Designing a minibinder for ParE

A phenylalanine sits in a loop of the plasmid stabilization system protein ParE from Nitrosomonas, next to a leucine and near a strand bearing arginines. This mix of oily and charged side chains is the target surface for an 81-residue minibinder. All structures and binding effects here are computed estimates that no experiment has tested.

The target sequence is: MTEYRYQLSETAAKKLEHEIAYSRKKWGAKHAAQYRRELLAVVRKISQSPTLFAERPEIGPGIRCVRFKGNYIVYQLNENEGGIIVLNFPSVNQSSKI

The starting binder is: MNEAMKRRIRREMERMGLPPSLLPEETAEDMLSAAARVLEEHGYRYDEETMRAIRAALKKNVPELDDSFIDRLLDVLRSMG

A model of the two together, with the target as the first chain:
Amino acid sequence: MTEYRYQLSETAAKKLEHEIAYSRKKWGAKHAAQYRRELLAVVRKISQSPTLFAERPEIGPGIRCVRFKGNYIVYQLNENEGGIIVLNFPSVNQSSKI
Amino acid sequence: MNEAMKRRIRREMERMGLPPSLLPEETAEDMLSAAARVLEEHGYRYDEETMRAIRAALKKNVPELDDSFIDRLLDVLRSMG
């Protein structure tokens, strides 16, 4: 069995639930479930080859950032356990700091 | 025209062990679009001037790609020439 190793920080987990709740209210449960599936599929894909994406030292040491729809996926490598730690999912429109 | 070139690049990437499915769909599409556009603008030449232009376009339009990935993509494109 191939293990896709990722962890969500507390911040990332809370942001994900917020985005899912927003999506559910705006476009319904089916759309929200699809969004969750697609986002987590991307996170798993990143975890398989996490160094394909450039480091963003202006954000912080070891930080990498990948675009997904209206959000960024901000993550770092998990040096102790392998895979990645997702730090946040900032919104493109609401995350002017990135 | 660009759709045919994008399909050819995708196929050659897969053949050479660099399947675009390694990337999120949005990243892969932007990458293929940038490469195909520059190839068209340069008359479908696979010379080093065109490779440099493709790299510049990728760094501008797909900044999330690591330089090592771009290097591998350019090798795929060189093999098509």

Each step edits the reference, meaning the best design so far, and is compared with it. The first reference is the starting binder, which the model cannot place on ParE with confidence.

What happens when a binder loop takes the edit L to R at position 23? The variant is expected to be a weaker binder, and the reference stays. A compact hydrocarbon gives way to a long, positively charged side chain, but neither design has a dependable placement, so contacts cannot explain the decline.

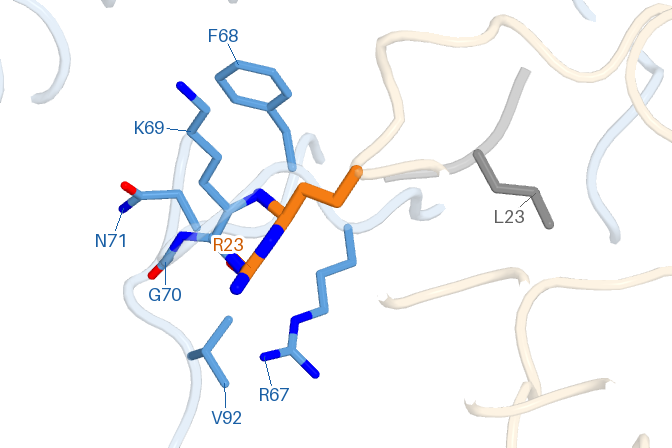
L to R at position 23 near target R67, F68 and K69, with the old binder laid onto the new pose, the old side chain gray, the new one orange and target residues blue. Here and below, any dashes link polar atoms that lie close in one sampled model; some don't hold up in repeat predictions, and the text doesn't count them.

What about L to I at position 22, in the same loop? Expected binding is about the same, and the edit is not kept. Isoleucine matches leucine in size and oiliness, differing in where it branches. The binder's placement remains uncertain.

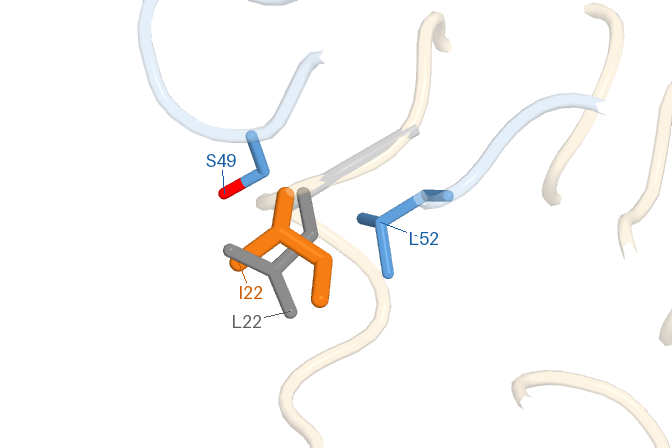
L to I at position 22, with target S49 and L52.

How does the binder fare with L to Y at position 23 and L to F at position 65? It is expected to be a weaker binder, so both leucines stay. Each edit puts a bulky aromatic ring into a loop. With no trustworthy pose and both edits made at once, the loss cannot be assigned to either.

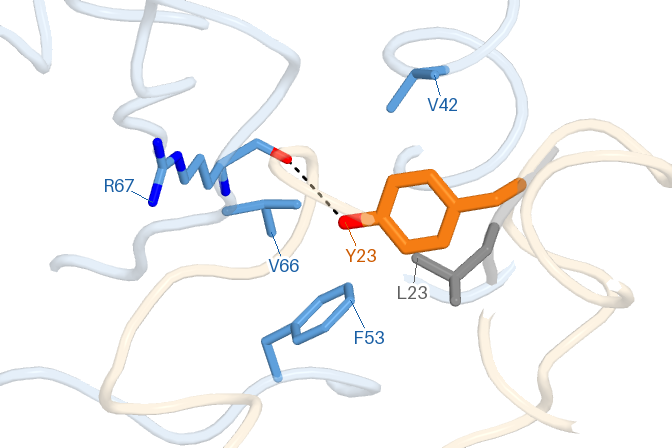
L to Y at position 23 near target V42, F53, V66 and R67, with the old binder laid onto the new pose.

What comes of D to Y at position 66? A weaker binder is expected, and the reference is unchanged. This loop position trades a small acid for a large neutral ring. Neither version settles reliably on the target, leaving the cause open.

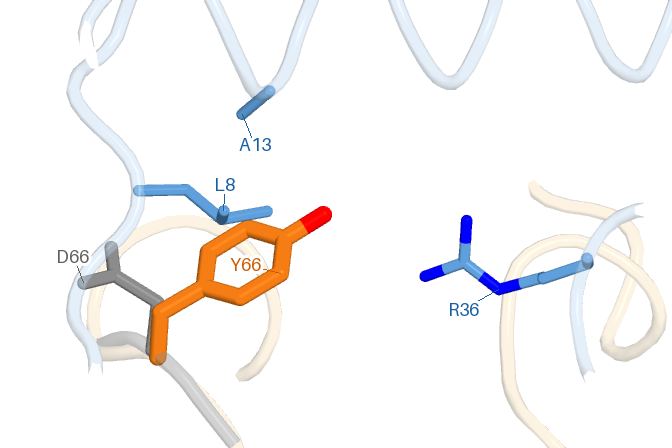
D to Y at position 66 near target L8, A13 and R36, with the old binder laid onto the new pose.

What follows from T to I at position 27 together with S to R at position 68? This design is expected to be a much stronger binder and becomes the reference. It also has a credible pose. Binder I27, in the second helix, rests against target V66, while binder R68, in the fourth helix, just grazes target T51. Replacing threonine's hydroxyl with hydrocarbon plausibly suits a valine neighbor, though this step cannot divide the credit between the edits.

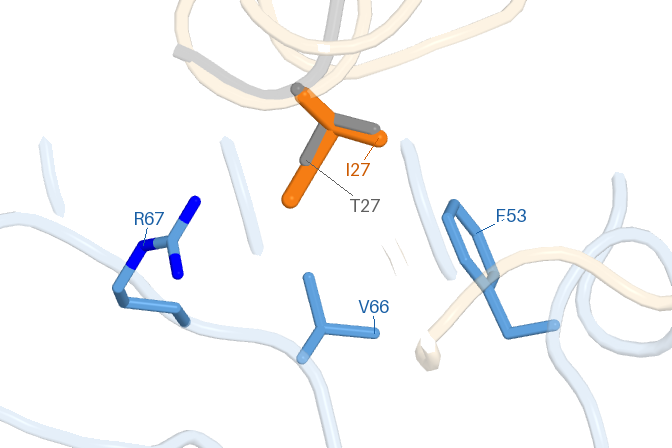
T to I at position 27, with target F53, V66 and R67.

Does R to M at position 72, in the binder's fourth helix, make a difference? The result is expected to be a weaker binder, so arginine stays. Neither side chain keeps a lasting contact with ParE. Removing the charge might affect the binder's own helix, but the interface offers no explanation.

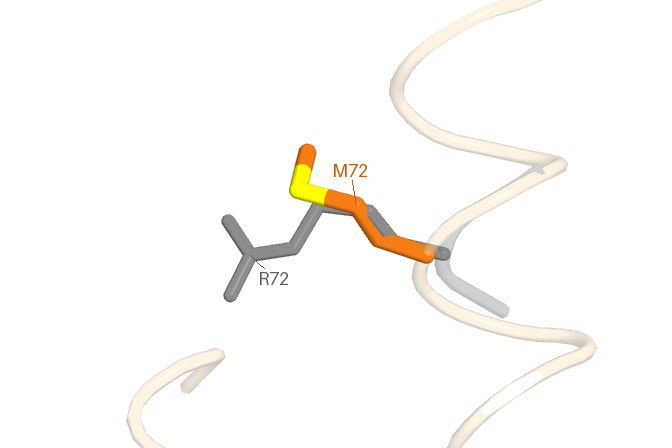
R to M at position 72, with no target residue close enough to be drawn.

What does L to Y at position 23 do on its own in this reference? It gives what is expected to be a much weaker binder and is dropped. Tyrosine lies against target L52 and F53 just as leucine does, and binder P24 gains a contact with target K45. However, binder D66 loses its backbone hydrogen bond with target L52 and its packing against L52 and F53. The larger ring may keep that other binder loop from seating.

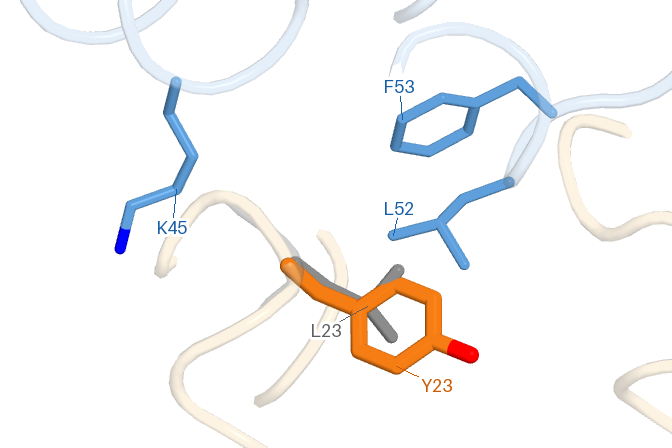
L to Y at position 23, with target K45, L52 and F53.

How about E to R at position 26, in the binder's second helix? A much weaker binder is expected, and the reference holds. Binder E26 forms a salt bridge with target R67 and a hydrogen bond to the backbone of target K69. With arginine, the pose becomes unreliable. Repulsion is a likely reason, since the edit brings a positive charge to an already positive patch.

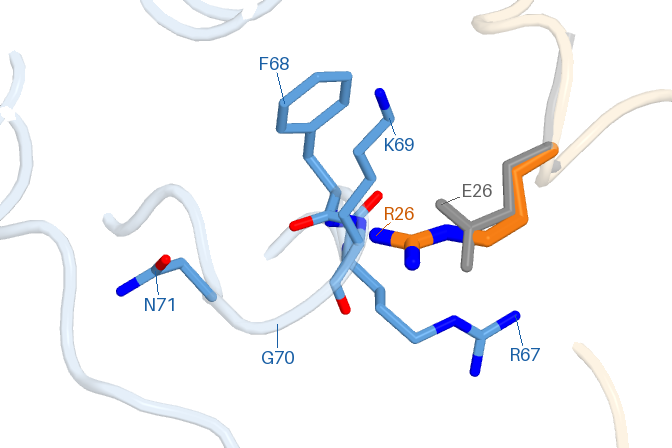
E to R at position 26 near target R67, F68 and K69, with the variant laid onto the earlier design's pose.

What is the effect of I to K at position 27? This variant is expected to be a far weaker binder, so isoleucine remains. Binder I27 nestles against target V66, whereas the lysine version cannot be placed with confidence. A charged group is probably a poor partner for that nonpolar spot, especially with target R67 alongside.

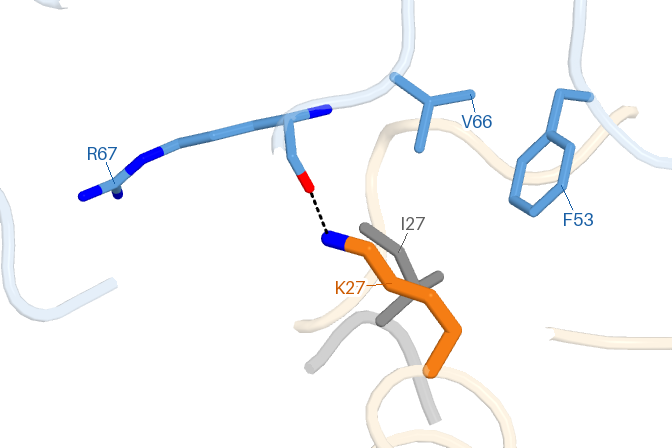
I to K at position 27, with target F53, V66 and R67.

What if the binder takes R to T at position 68? It is expected to be a weaker binder, and R68 is retained. Arginine only brushes target T51, and the shorter threonine makes no consistent contact. Binder D66 also stops leaning on target L52, so position 68 may matter partly by positioning the nearby loop.

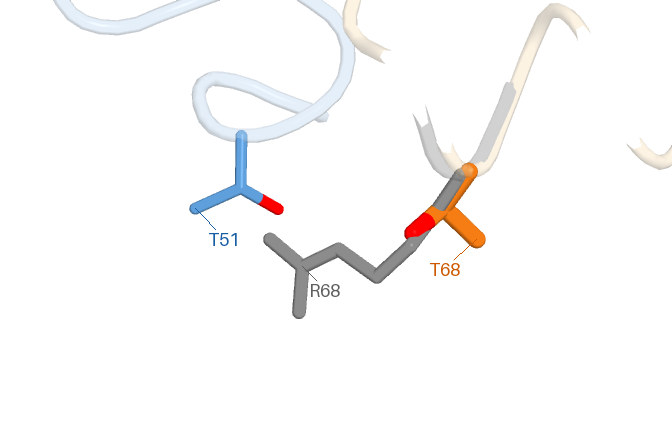
R to T at position 68, with target T51.

Where does E to Y at position 26 lead? The design is expected to be a stronger binder and takes over as the reference. Glutamate's salt bridge with target R67 and its hydrogen bond to the K69 backbone are gone. Tyrosine instead hydrogen bonds to the backbone of R67 and lies against R67 and F68. A broad ring with a polar tip seems to suit this patch better than an acid, offering packing and a hydrogen bond without the positive charge of arginine.

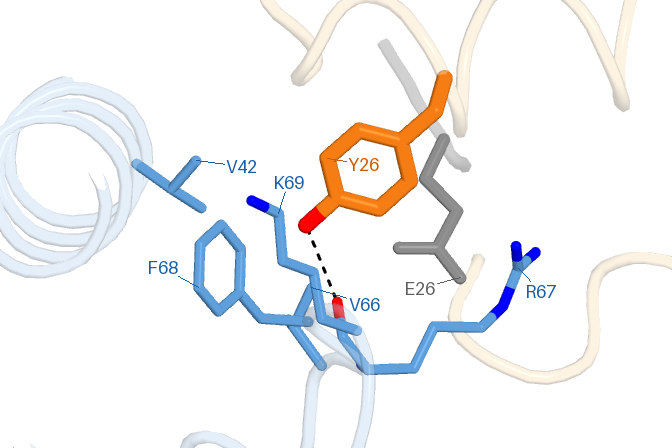
E to Y at position 26, with target V42, V66, R67, F68 and K69.

What results from pairing E to D at position 64 with D to Y at position 66? The pair is expected to make a much weaker binder and is set aside. In the reference, binder E64 shares a backbone hydrogen bond with target A54 and engages R67 through packing, a salt bridge and a hydrogen bond to its backbone. Binder D66 bonds backbone to backbone with target L52 and sits against L52 and F53. Editing both loop residues leaves no convincing pose, and this step alone cannot say which is responsible.

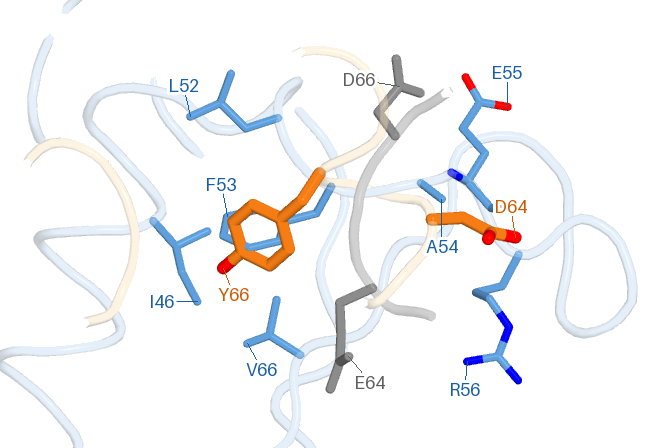
E to D at position 64 and D to Y at position 66 near target L52, F53, A54 and V66, with the variant laid onto the earlier design's pose.

And L to E at position 22 combined with A to V at position 36? The expectation is a weaker binder, so neither is adopted. Binder L22 rests on target L52, while glutamate only skims K45, S49 and L52. Position 36, in the binder's second helix, has no stable target contact with either residue. Lost hydrophobic packing is a plausible cause, although the valine could contribute.

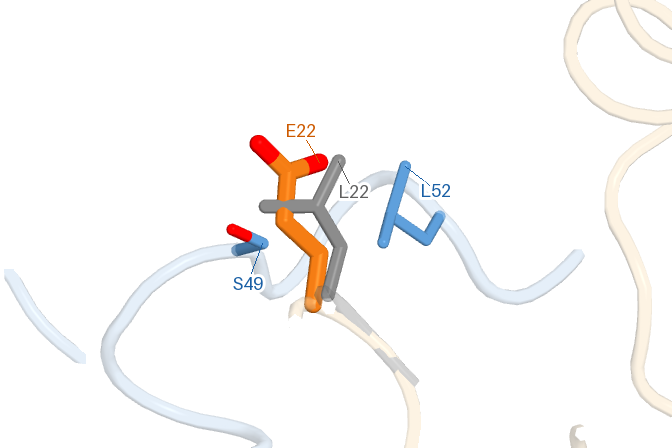
L to E at position 22, with target S49 and L52.

What does E to D at position 64 do alone? The shorter acid is expected to give a stronger binder, and this becomes the reference. Binder D64 keeps the hydrogen bonds to the backbones of target A54 and R67, and now packs against V66 instead of R67. Target R67 loses its salt bridges with binder positions 64 and 30. Elsewhere, binder I27 meets target F53, the backbone of binder P63 hydrogen bonds to target R56, and binder D66 forms a salt bridge with target R64. The shorter side chain may let the loop fit more closely. This also points to tyrosine at position 66 as the liability in the earlier pair.

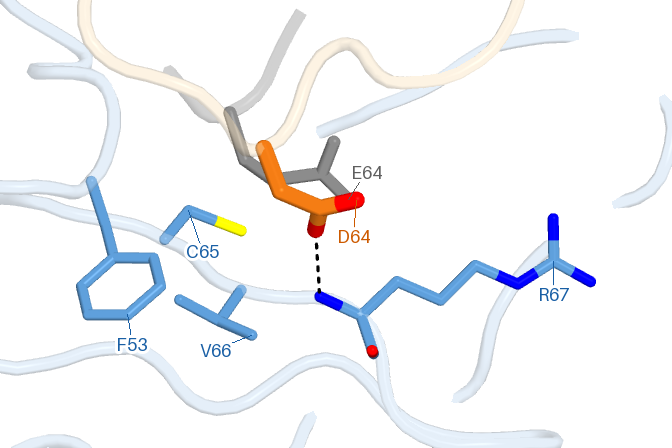
E to D at position 64, with target F53, C65, V66 and R67.

How does L to F at position 23 compare? A far weaker binder is expected, and leucine stays. Phenylalanine still touches target L52 and F53, but binder P63 loses its hydrogen bond to target R56, and binder D66 its salt bridge with target R64. As with tyrosine, contacts disappear from the other loop, suggesting that the trouble is the ring's bulk rather than a hydroxyl.

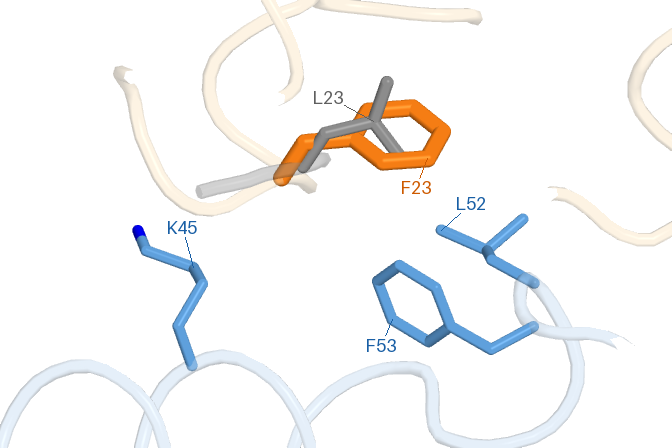
L to F at position 23, with target K45, L52 and F53.

What does L to E at position 22 do with no accompanying edit? It is expected to yield a weaker binder and is not carried forward. Leucine's packing against target L52 gives way to glancing contacts with K45, S49, L52 and F53, and the hydrogen bond from binder P63 to target R56 is lost. Even with a target lysine nearby, an acid appears to be a poor substitute for hydrophobic contact.

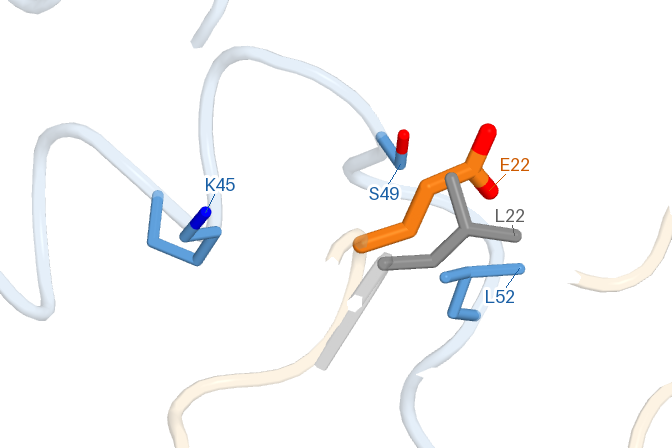
L to E at position 22, with target K45, S49 and L52.

What happens with Y to L at position 26 and P to Y at position 63? The variant is expected to be a much weaker binder, and the reference stands. Binder Y26 lies against target V42, R67 and F68 and hydrogen bonds to the R67 backbone, while binder P63 bonds through its backbone to target R56. After the edits, the placement is uncertain. Leucine lacks tyrosine's hydroxyl, and removing proline may loosen the loop, so either edit or both could be responsible.

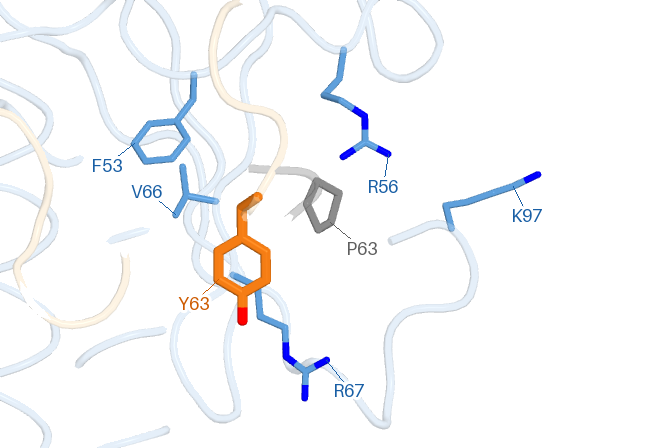
P to Y at position 63, with target F53, R56, V66 and R67.

The best design overall carries E to Y at position 26, T to I at position 27, E to D at position 64 and S to R at position 68. It is expected to be a much stronger binder than the start, and its interface is modeled with confidence.

Its sequence is: MNEAMKRRIRREMERMGLPPSLLPEYIAEDMLSAAARVLEEHGYRYDEETMRAIRAALKKNVPDLDDRFIDRLLDVLRSMG

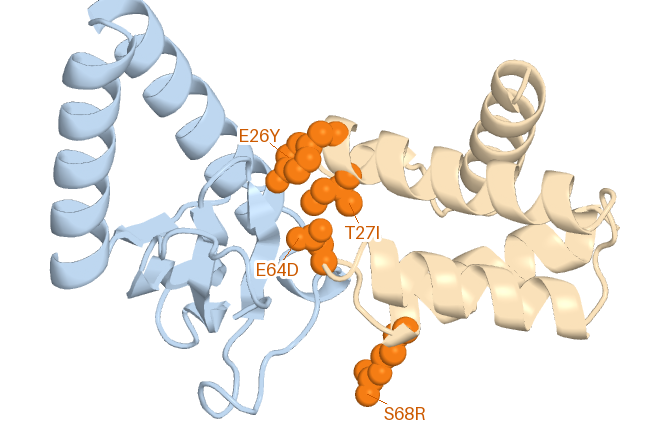
The whole final complex, with the target pale blue, the binder pale orange and the side chains that differ from the start as orange spheres.

So what does ParE want from a binder? The predictions favor nonpolar side chains of moderate size around target L52 and F53, supplied by binder L22, L23, P24 and I27, with the backbone of binder S21 hydrogen bonding to target K45. At binder position 26 they favor tyrosine, which spans target V42, R67 and F68 and bonds to the R67 backbone. In the other binder loop, they favor P63 reaching target R56 through its backbone, and short acids at positions 64 and 66, which pair backbone to backbone with target A54 and L52, with D66 also bridging to target R64. Arginines at binder positions 68 and 72 are preferred to the alternatives tried, despite little or no direct contact.

The predictions disfavor aromatic rings at binder positions 23 and 66, positive charge at 23, 26 and 27, and an acid at 22. Salt bridges to target R67 appear dispensable when close packing and backbone hydrogen bonds take their place.